# Shaping a minibinder for a Morganellaceae orphan protein

A lone tryptophan sits among the strands, loops and helical turns that form this site on an orphan protein from Morganellaceae. Facing it is a 72-residue minibinder.

Target sequence: MSIDKSQWAKIAAELQSLFCCIRFKYQDTVISIYREKVSESRTHLVVYFDNKISAAWSNEKSEHYNPLTKLFWRSRTQALYSKSRIADAEKLLGKRHVKQHMSYMYKTTAYLVPLFPNSAALIRQYKKIEGLEWLADQALILSGGEHA

Starting binder: QDRDADKLLEFLVELIESGEVNVEIDASDAGFSSSSSLLEIFLRLMRRFGGNPNLIIEYDPSSKRLKIRRRR

A model of the two together, with the target as the first chain:
């Protein structure tokens, strides 16, 4: 049931391939990982649930929200204000004033993306997921149209 | 850099912001030689509009199709 160290090594090797096709099962969902071009010179590992990806899945306000994105997608942070903008405010108003009365300037927001830049980043996250099953030799069965 | 993908994205952004959108784009229909251009467009749309609960933006890697519609 649990993916052991030897299996993770095999998964890591496959994730390096341009033709990577790794499938996991978690609860009733198949999680597929493909390496795809995201720009002219760059590939990323792209995460699909049941062979689809939807922007609404990571939006907690959407009726189509899918909480599996918190487990399987990569969390990123974005600062609300740039470091230079914060520095300008601190120079103008004083660091103590900005920290006490404009603390919102230091906040970041988190968002989820269906991309991992490399195998190590993906494995570091997925190793922690309880109940994750590797479908090592089941690609034929899953592609055979069990569910339309 | 695929200039056709940039132009398609620009068009899709304008269409979305105009209010009524129900679009399905196939890589062969869009004239793209590679499905990676539609994936790039999906990712850019997700970044920009993923917070809008009334928009459904989906990509299917098997059929190489991008769908954009407003929820009913």
């Amino acid at each position: 049931m649990s993916i052991d160290k030897s299996q993770w090594a095999k998964i890591a090797a496959e994730l390096q391939s341009l033709f990577c096709c790794i499938r996991f099962k978690y609860q009733d969902t198949v999680i597929s990982i493909y390496r795809e071009k995201v720009s002219e010179s760059r590939t990323h590992l792209v995460v699909y649930f049941d062979n689809k990806i939807s922007a609404a899945w990571s939006n907690e306000k959407s009726e189509h929200y899918n909480p599996l994105t918190k487990l399987f997608w990569r969390s990123r942070t974005q600062a609300l204000y740039s470091k230079s903008r914060i520095a300008d405010a601190e120079k103008l108003l004083g660091k103590r004033h900005v920290k006490q009365h404009m603390s919102y300037m230091y906040k970041t927001t988190a968002y989820l993306v269906p991309l991992f830049p490399n195998s190590a980043a993906l494995i570091r996250q997925y190793k922690k997921i309880e109940g994750l099953e590797w479908l090592a030799d089941q690609a034929l069965i899953l592609s055979g149209g069990e569910h339309a | 850099q695929d200039r056709d993908a940039d132009k398609l994205l620009e068009f899709l952004v304008e269409l979305i912001e105009s209010g009524e959108v129900n679009v399905e784009i196939d890589a062969s229909d869009a004239g793209f030689s590679s499905s990676s251009s539609l994936l790039e467009i999906f990712l850019r749309l997700m970044r920009r509009f993923g917070g809008n609960p009334n928009l459904i933006i989906e990509y299917d890697p098997s059929s190489k199709r991008l769908k954009i519609r407003r929820r009913r």

All structures and outcomes here are computed predictions, plausible but never measured. Each trial edits the parent, the best design so far, and edits always name binder residues.

## 1. F42D and I56S

F42, in the binder's second helix, packs against target I53, S54 and A55, while I56, in its second strand, meets target H64. Can smaller, polar residues serve?

The pair is predicted to be harmful and is dropped. No reliable pose emerges, perhaps because too much nonpolar surface is gone.

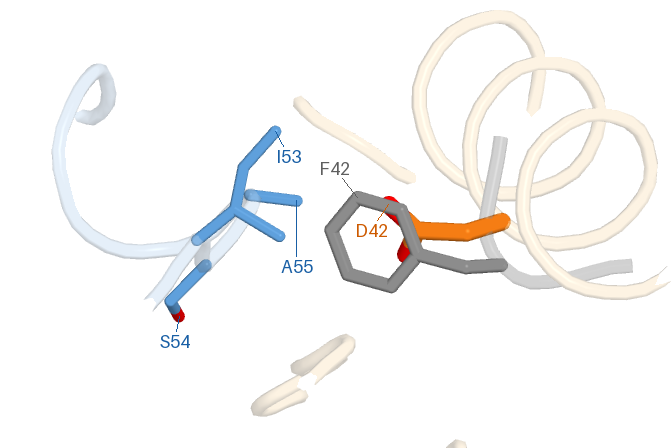
F42D beside target I53, S54 and A55, with the old side chain gray, the new one orange and target residues blue. Only one of the repeated predictions is pictured each time, with dashes for its possible hydrogen bonds; the text follows the consensus of the predictions, so the two can differ.

## 2. R71E

Binder loop residue R71 forms a salt bridge with target E63. What happens when its charge is reversed?

Predicted binding gets a large boost, and this becomes the parent. E71 hydrogen-bonds to target H64, which apparently outweighs having a like charge near E63.

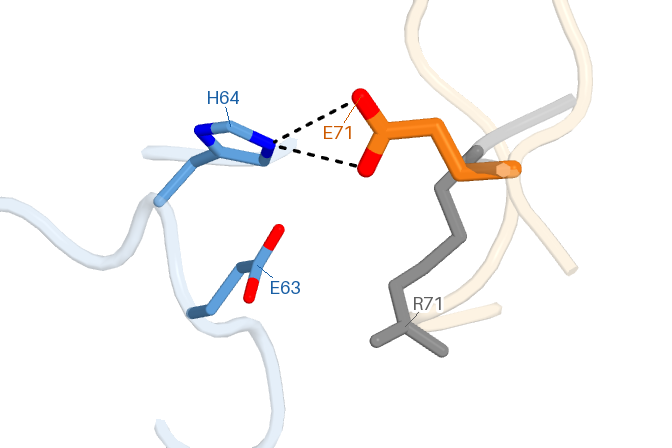
R71E with target E63 and H64.

## 3. I56Q

Binder I56 rests against target H64. Would glutamine, which can hydrogen-bond, suit that neighbor?

It is predicted to be very harmful, so isoleucine stays. Q56 does bond to H64, but binder E71 stops doing so, suggesting competition for the histidine.

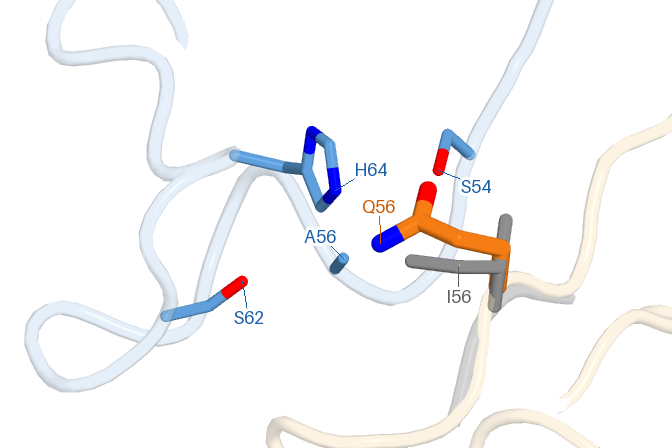
I56Q with target S54, A56, S62 and H64.

## 4. E40I and P61R

On the binder, E40 in the second helix grazes target V38, and loop residue P61 packs against target Y48 and N51. How do isoleucine and arginine fare?

Together they are predicted to boost binding greatly, and both are kept. I40 packs against target V38 and S39. R61 lies against target Y34 and Y48, forms a salt bridge with E36, and makes a backbone hydrogen bond to N51 that proline cannot donate. Either edit could account for the gain.

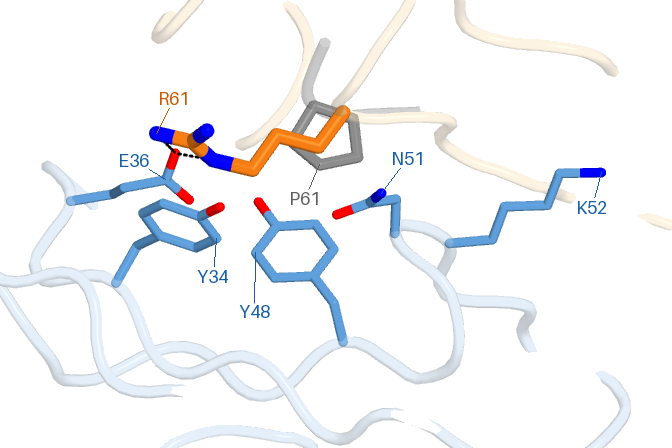
P61R with target Y34, E36, Y48, N51 and K52.

## 5. L39R

L39, in the binder's second helix, touches target E36 and V46. Does a positive charge matter here?

The edit is predicted to be harmless but no improvement, and the parent stands. R39 gains a salt bridge to target E36 and a hydrogen bond to the K37 backbone, possibly offset by losing V46.

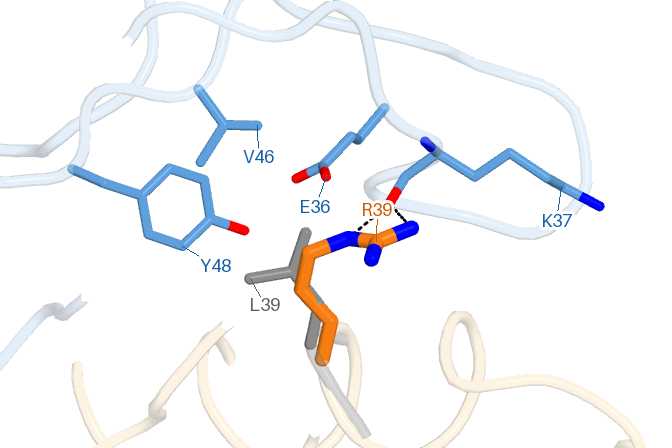
L39R with target E36, K37, V46 and Y48.

## 6. E58V

E58, on the binder's second strand, only brushes target K52, I53 and S54. What about valine, which favors strands?

Predicted binding holds level, so the edit is left behind. V58 packs against target K52 and S54, contacts that seem to add little.

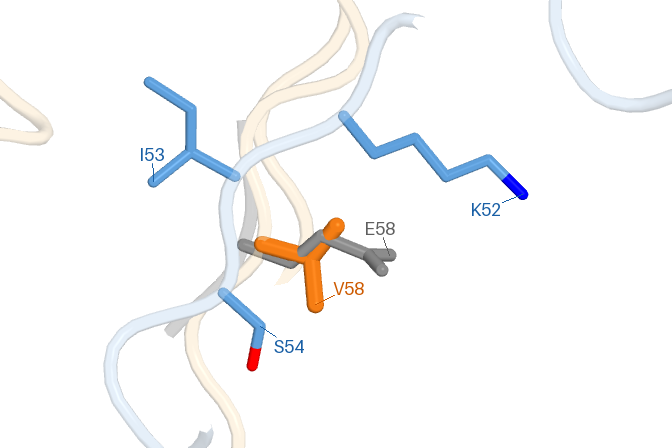
E58V with target K52, I53 and S54.

## 7. E58R

Can that lightly engaged glutamate take the opposite charge?

Arginine is predicted to be harmless, without displacing the parent. It rests on target S54, and the position appears tolerant of varied chemistry.

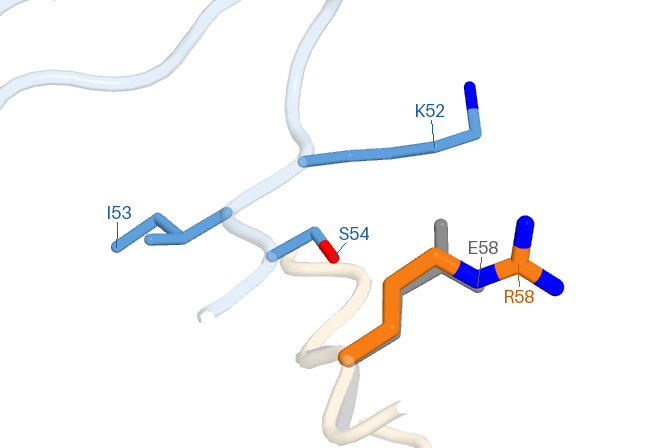
E58R with target K52, I53 and S54.

## 8. I40D, M46L, R47L and R61K

In the binder's second helix, I40 covers target V38 and S39, M46 meets target A55, W73 and P114, and R47 has no lasting partner. Binder R61 bridges to target E36. What do these edits do together?

They are predicted to diminish binding and are discarded. L46 and K61 retain their predecessors' contacts, and L47 reaches target Y111. D40 nearly loses target V38, making it a plausible but unproven cause.

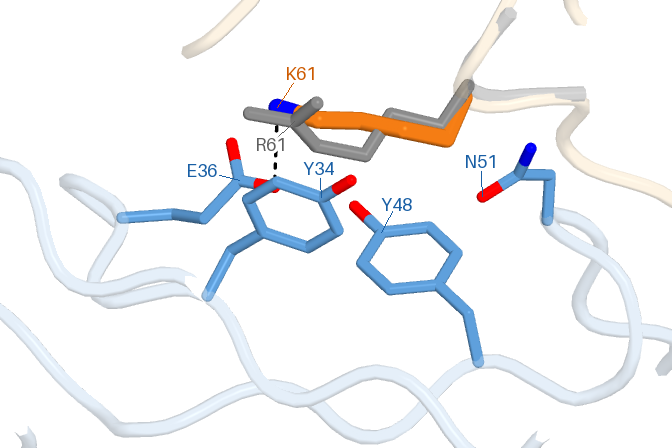
R61K with target Y34, E36, Y48 and N51.

## 9. L39Y, R47G, Y59E and E71K

Binder L39 touches target E36 and V46, and R47 is free. Binder strand residue Y59 packs against target Y48, while E71 bonds to target H64. How does the interface respond?

The set is predicted to be very harmful and goes no further. Y39 hydrogen-bonds to target H44, E59 to Y48, and K71 bridges to E63. However, the H64 bond disappears, and G47 may loosen the helix; either could contribute.

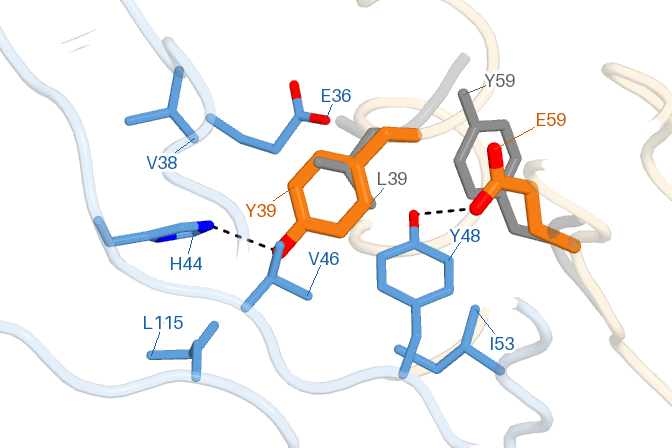
L39Y and Y59E with target E36, H44, V46 and Y48.

## 10. S36G, L43Q, R47L and E58D

In the binder's second helix, S36 skims target K37, L43 packs against target V38 and L115, and R47 is unpartnered. Binder E58 sits loosely near target S54. Where does this combination lead?

Predicted binding diminishes, leaving the parent in place. D58 hydrogen-bonds to target S54 and L47 meets Y111, but Q43 loses V38. A polar amide may suit this greasy patch poorly.

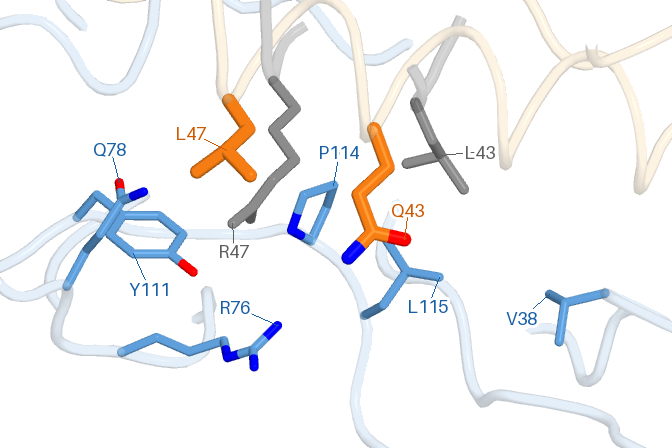
L43Q and R47L with target V38, Y111, P114 and L115.

## 11. L43W and I56P

Binder L43 lies against target V38 and L115, and I56 against target H64. Do tryptophan and proline fit?

The pair is predicted to diminish binding sharply and is set aside. W43 additionally reaches target V46, I53 and P114, but neighboring helix residues lose contacts and P56 leaves H64. Crowding or a proline-distorted strand could be responsible.

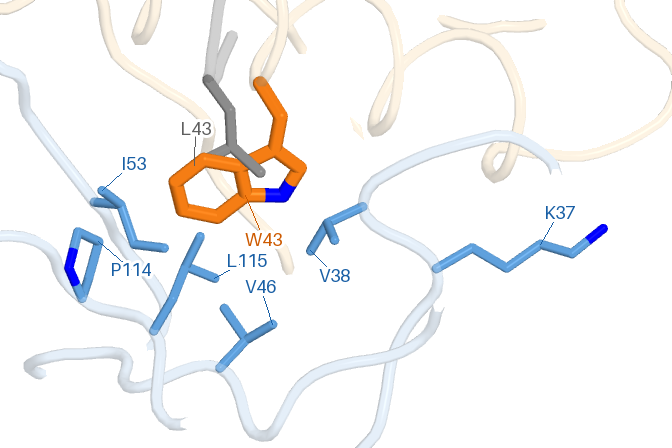
L43W with target V38, V46, I53, P114 and L115.

## 12. D2R, L39R, M46F and Y59W

D2, in the binder's first helix, hardly reaches target E40, and binder L39 touches target E36 and V46. Binder M46 meets target A55, W73 and P114, and Y59 meets target Y48. What do larger side chains bring?

The combination is predicted to be helpful and becomes the parent. R2 and R39 form salt bridges with target E40 and E36, respectively. F46 keeps methionine's partners, W59 hydrogen-bonds to target Y48, and binder E58 now bridges to target K52. L39R alone made little difference, so the gain probably involves the other edits.

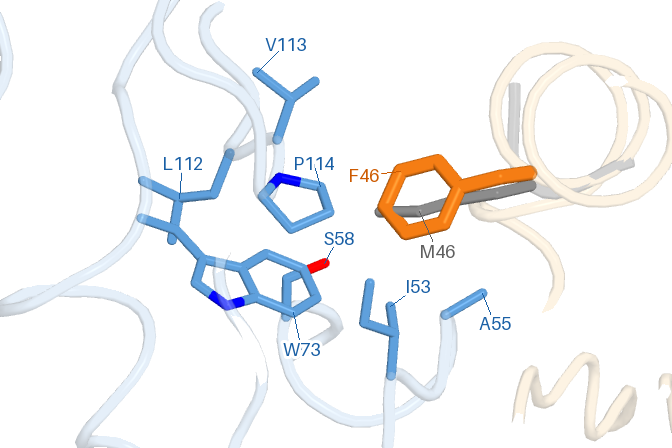
M46F with target I53, A55, W73 and P114.

## 13. I57V and S62I

Binder strand residue I57 pairs its backbone with target A55, and binder loop residue S62 grazes target N51. Do these side chains matter?

The edits are predicted to be harmless, and the parent is unchanged. I62 packs against target N51, while V57 preserves the pairing, as expected for a backbone bond.

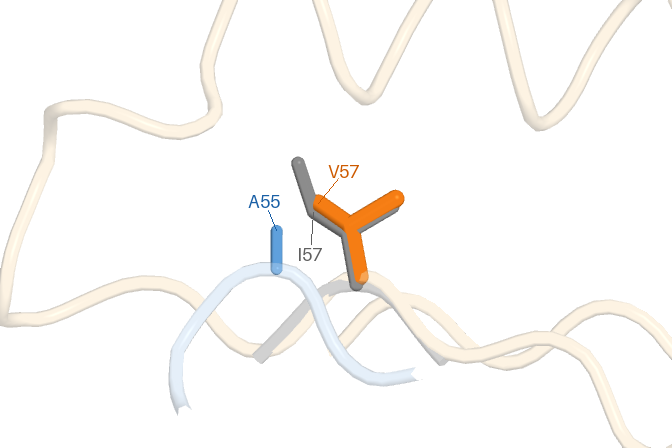
I57V with target A55.

## 14. G50Y

Binder loop residue G50 makes faint contact with target A55 and N59. Is there room for tyrosine?

Predicted binding barely moves, so glycine remains. Y50 packs against target Y111 and hydrogen-bonds to S58 and the L112 backbone. The contacts do not explain why no gain follows.

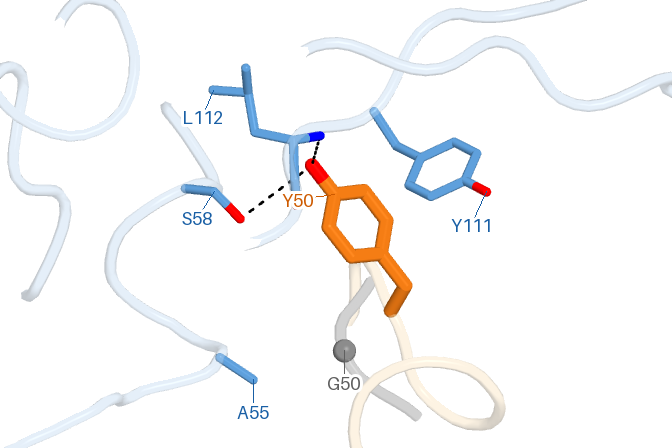
G50Y with target A55, S58, Y111 and L112.

## 15. A5I, R39L, N52D and K64A

Binder A5 (first helix) and K64 (third strand) have no steady partners, and loop residue N52 skims target N59. Binder R39 bonds to target E36 and K37. What follows from changing them all?

The set is predicted to be harmless but is not adopted. L39 still packs against target E36 without the polar bonds, again suggesting they are dispensable.

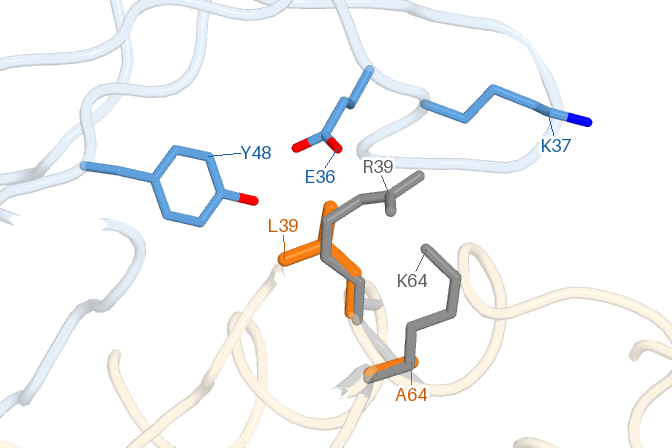
R39L and K64A with target E36, K37 and Y48.

## 16. K7R, F11R, F42K and F46M

K7 and F11, in the binder's first helix, make no regular target contact. Binder F42 packs against target I53, and F46 against target A55, W73 and P114. How does a more positive binder behave?

These edits are predicted to be very harmful, and none is kept. K42 trades target I53 for bonds to E36 and Y48, binder R39 loses its contacts, and M46 misses target W73. Lost packing may be the cause, though F11R could also disturb the binder's fold.

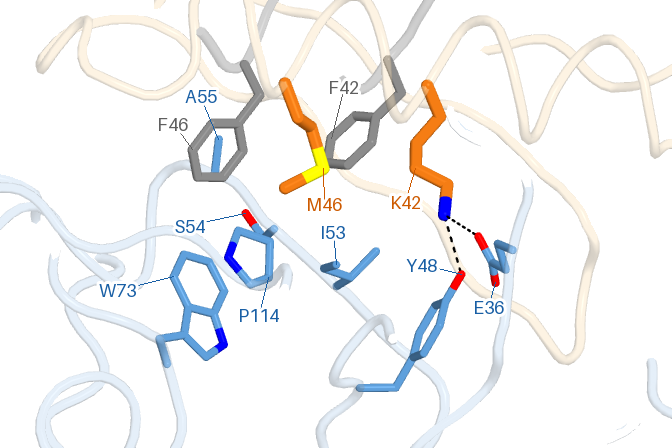
F46M and F42K with target E36, Y48, I53, A55, W73 and P114.

## 17. L55R and D60Y

On the binder's second strand, L55 brushes target A56 and D60 rests against target K52. Are arginine and tyrosine suitable?

Binding is predicted to diminish, so the parent stays. R55 finds no steady partner, and Y60 touches target K52 without a complementary charge. Binder E71 also shifts its hydrogen bond from target H64 to S62, a possible cost.

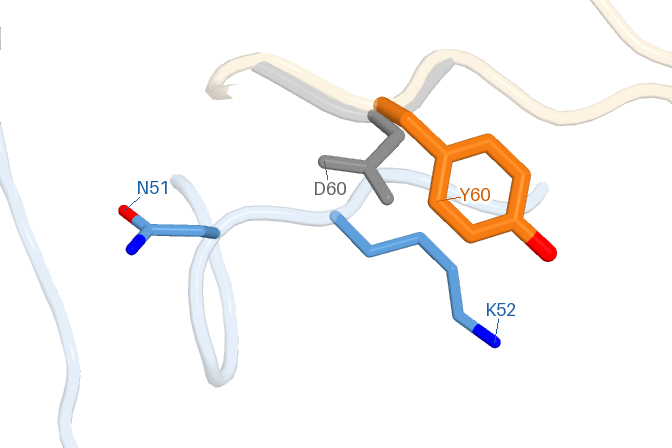
D60Y with target N51 and K52.

## 18. L43V, F46M, L55I and S62E

Binder L43 covers target V38 and L115, and F46 covers target A55, W73 and P114. Binder L55 and S62 lightly touch target A56 and N51, respectively. How do these mostly conservative swaps fare?

They are predicted to be harmful and are dropped. V43 loses target V38 and scarcely reaches L115, while M46 loses W73. Thinner nonpolar packing is a likely explanation.

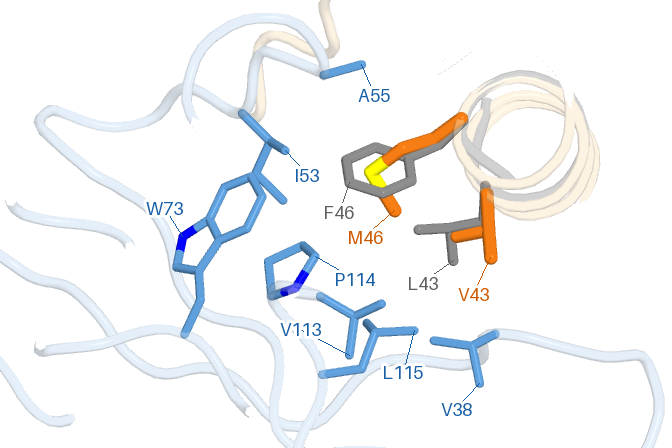
F46M and L43V with target V38, A55, W73, P114 and L115.

## 19. R2L, R39K, I57Y and E71Q

Binder R2 and R39 bridge to target E40 and E36. Binder I57 pairs with target A55, and E71 bonds to target H64. What is the combined effect?

Predicted binding diminishes steeply, and the parent is retained. K39 keeps its salt bridge and Y57 its pairing, but L2 cannot bridge to target E40 and Q71 leaves H64. Both losses may matter.

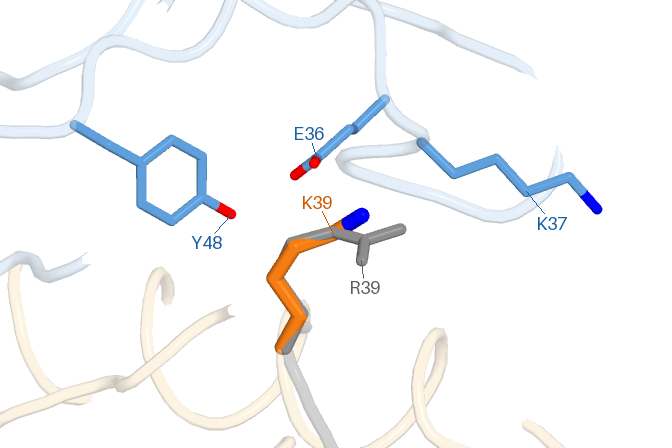
R39K with target E36, K37 and Y48.

## What this target wants

The best design comes from trial 12 and carries D2R, L39R, E40I, M46F, Y59W, P61R and R71E. It is predicted to bind far better than the start, with a confidently modelled interface.

Final binder: QRRDADKLLEFLVELIESGEVNVEIDASDAGFSSSSSLRIIFLRLFRRFGGNPNLIIEWDRSSKRLKIRRER

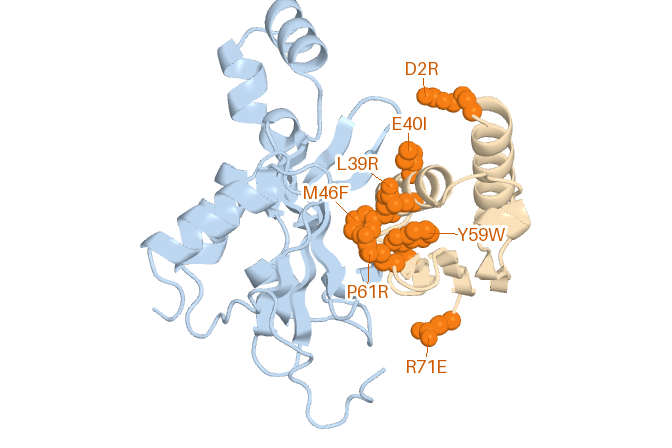
The final complex, with the target pale blue, the binder pale orange and side chains that differ from the start as orange spheres.

The predictions favor a nonpolar face on the binder's second helix: I40 and L43 over target V38, F42 against I53, and F46 against A55, W73 and P114. Alongside it, the backbones of binder residues 57, 59 and 61 pair with target A55, I53 and N51, while aromatic W59 meets Y48. Positive side chains at binder positions 2 and 61 complement target E40 and E36. Most of this evidence comes from grouped edits.

The clearest single-edit preferences surround target H64, where the predictions favor glutamate at binder position 71 and isoleucine at 56. They argue against disturbing that arrangement, or putting small or polar residues on the nonpolar face. Binder positions 39, 50 and 58 appear tolerant, and extra contacts there alone bring no predicted gain.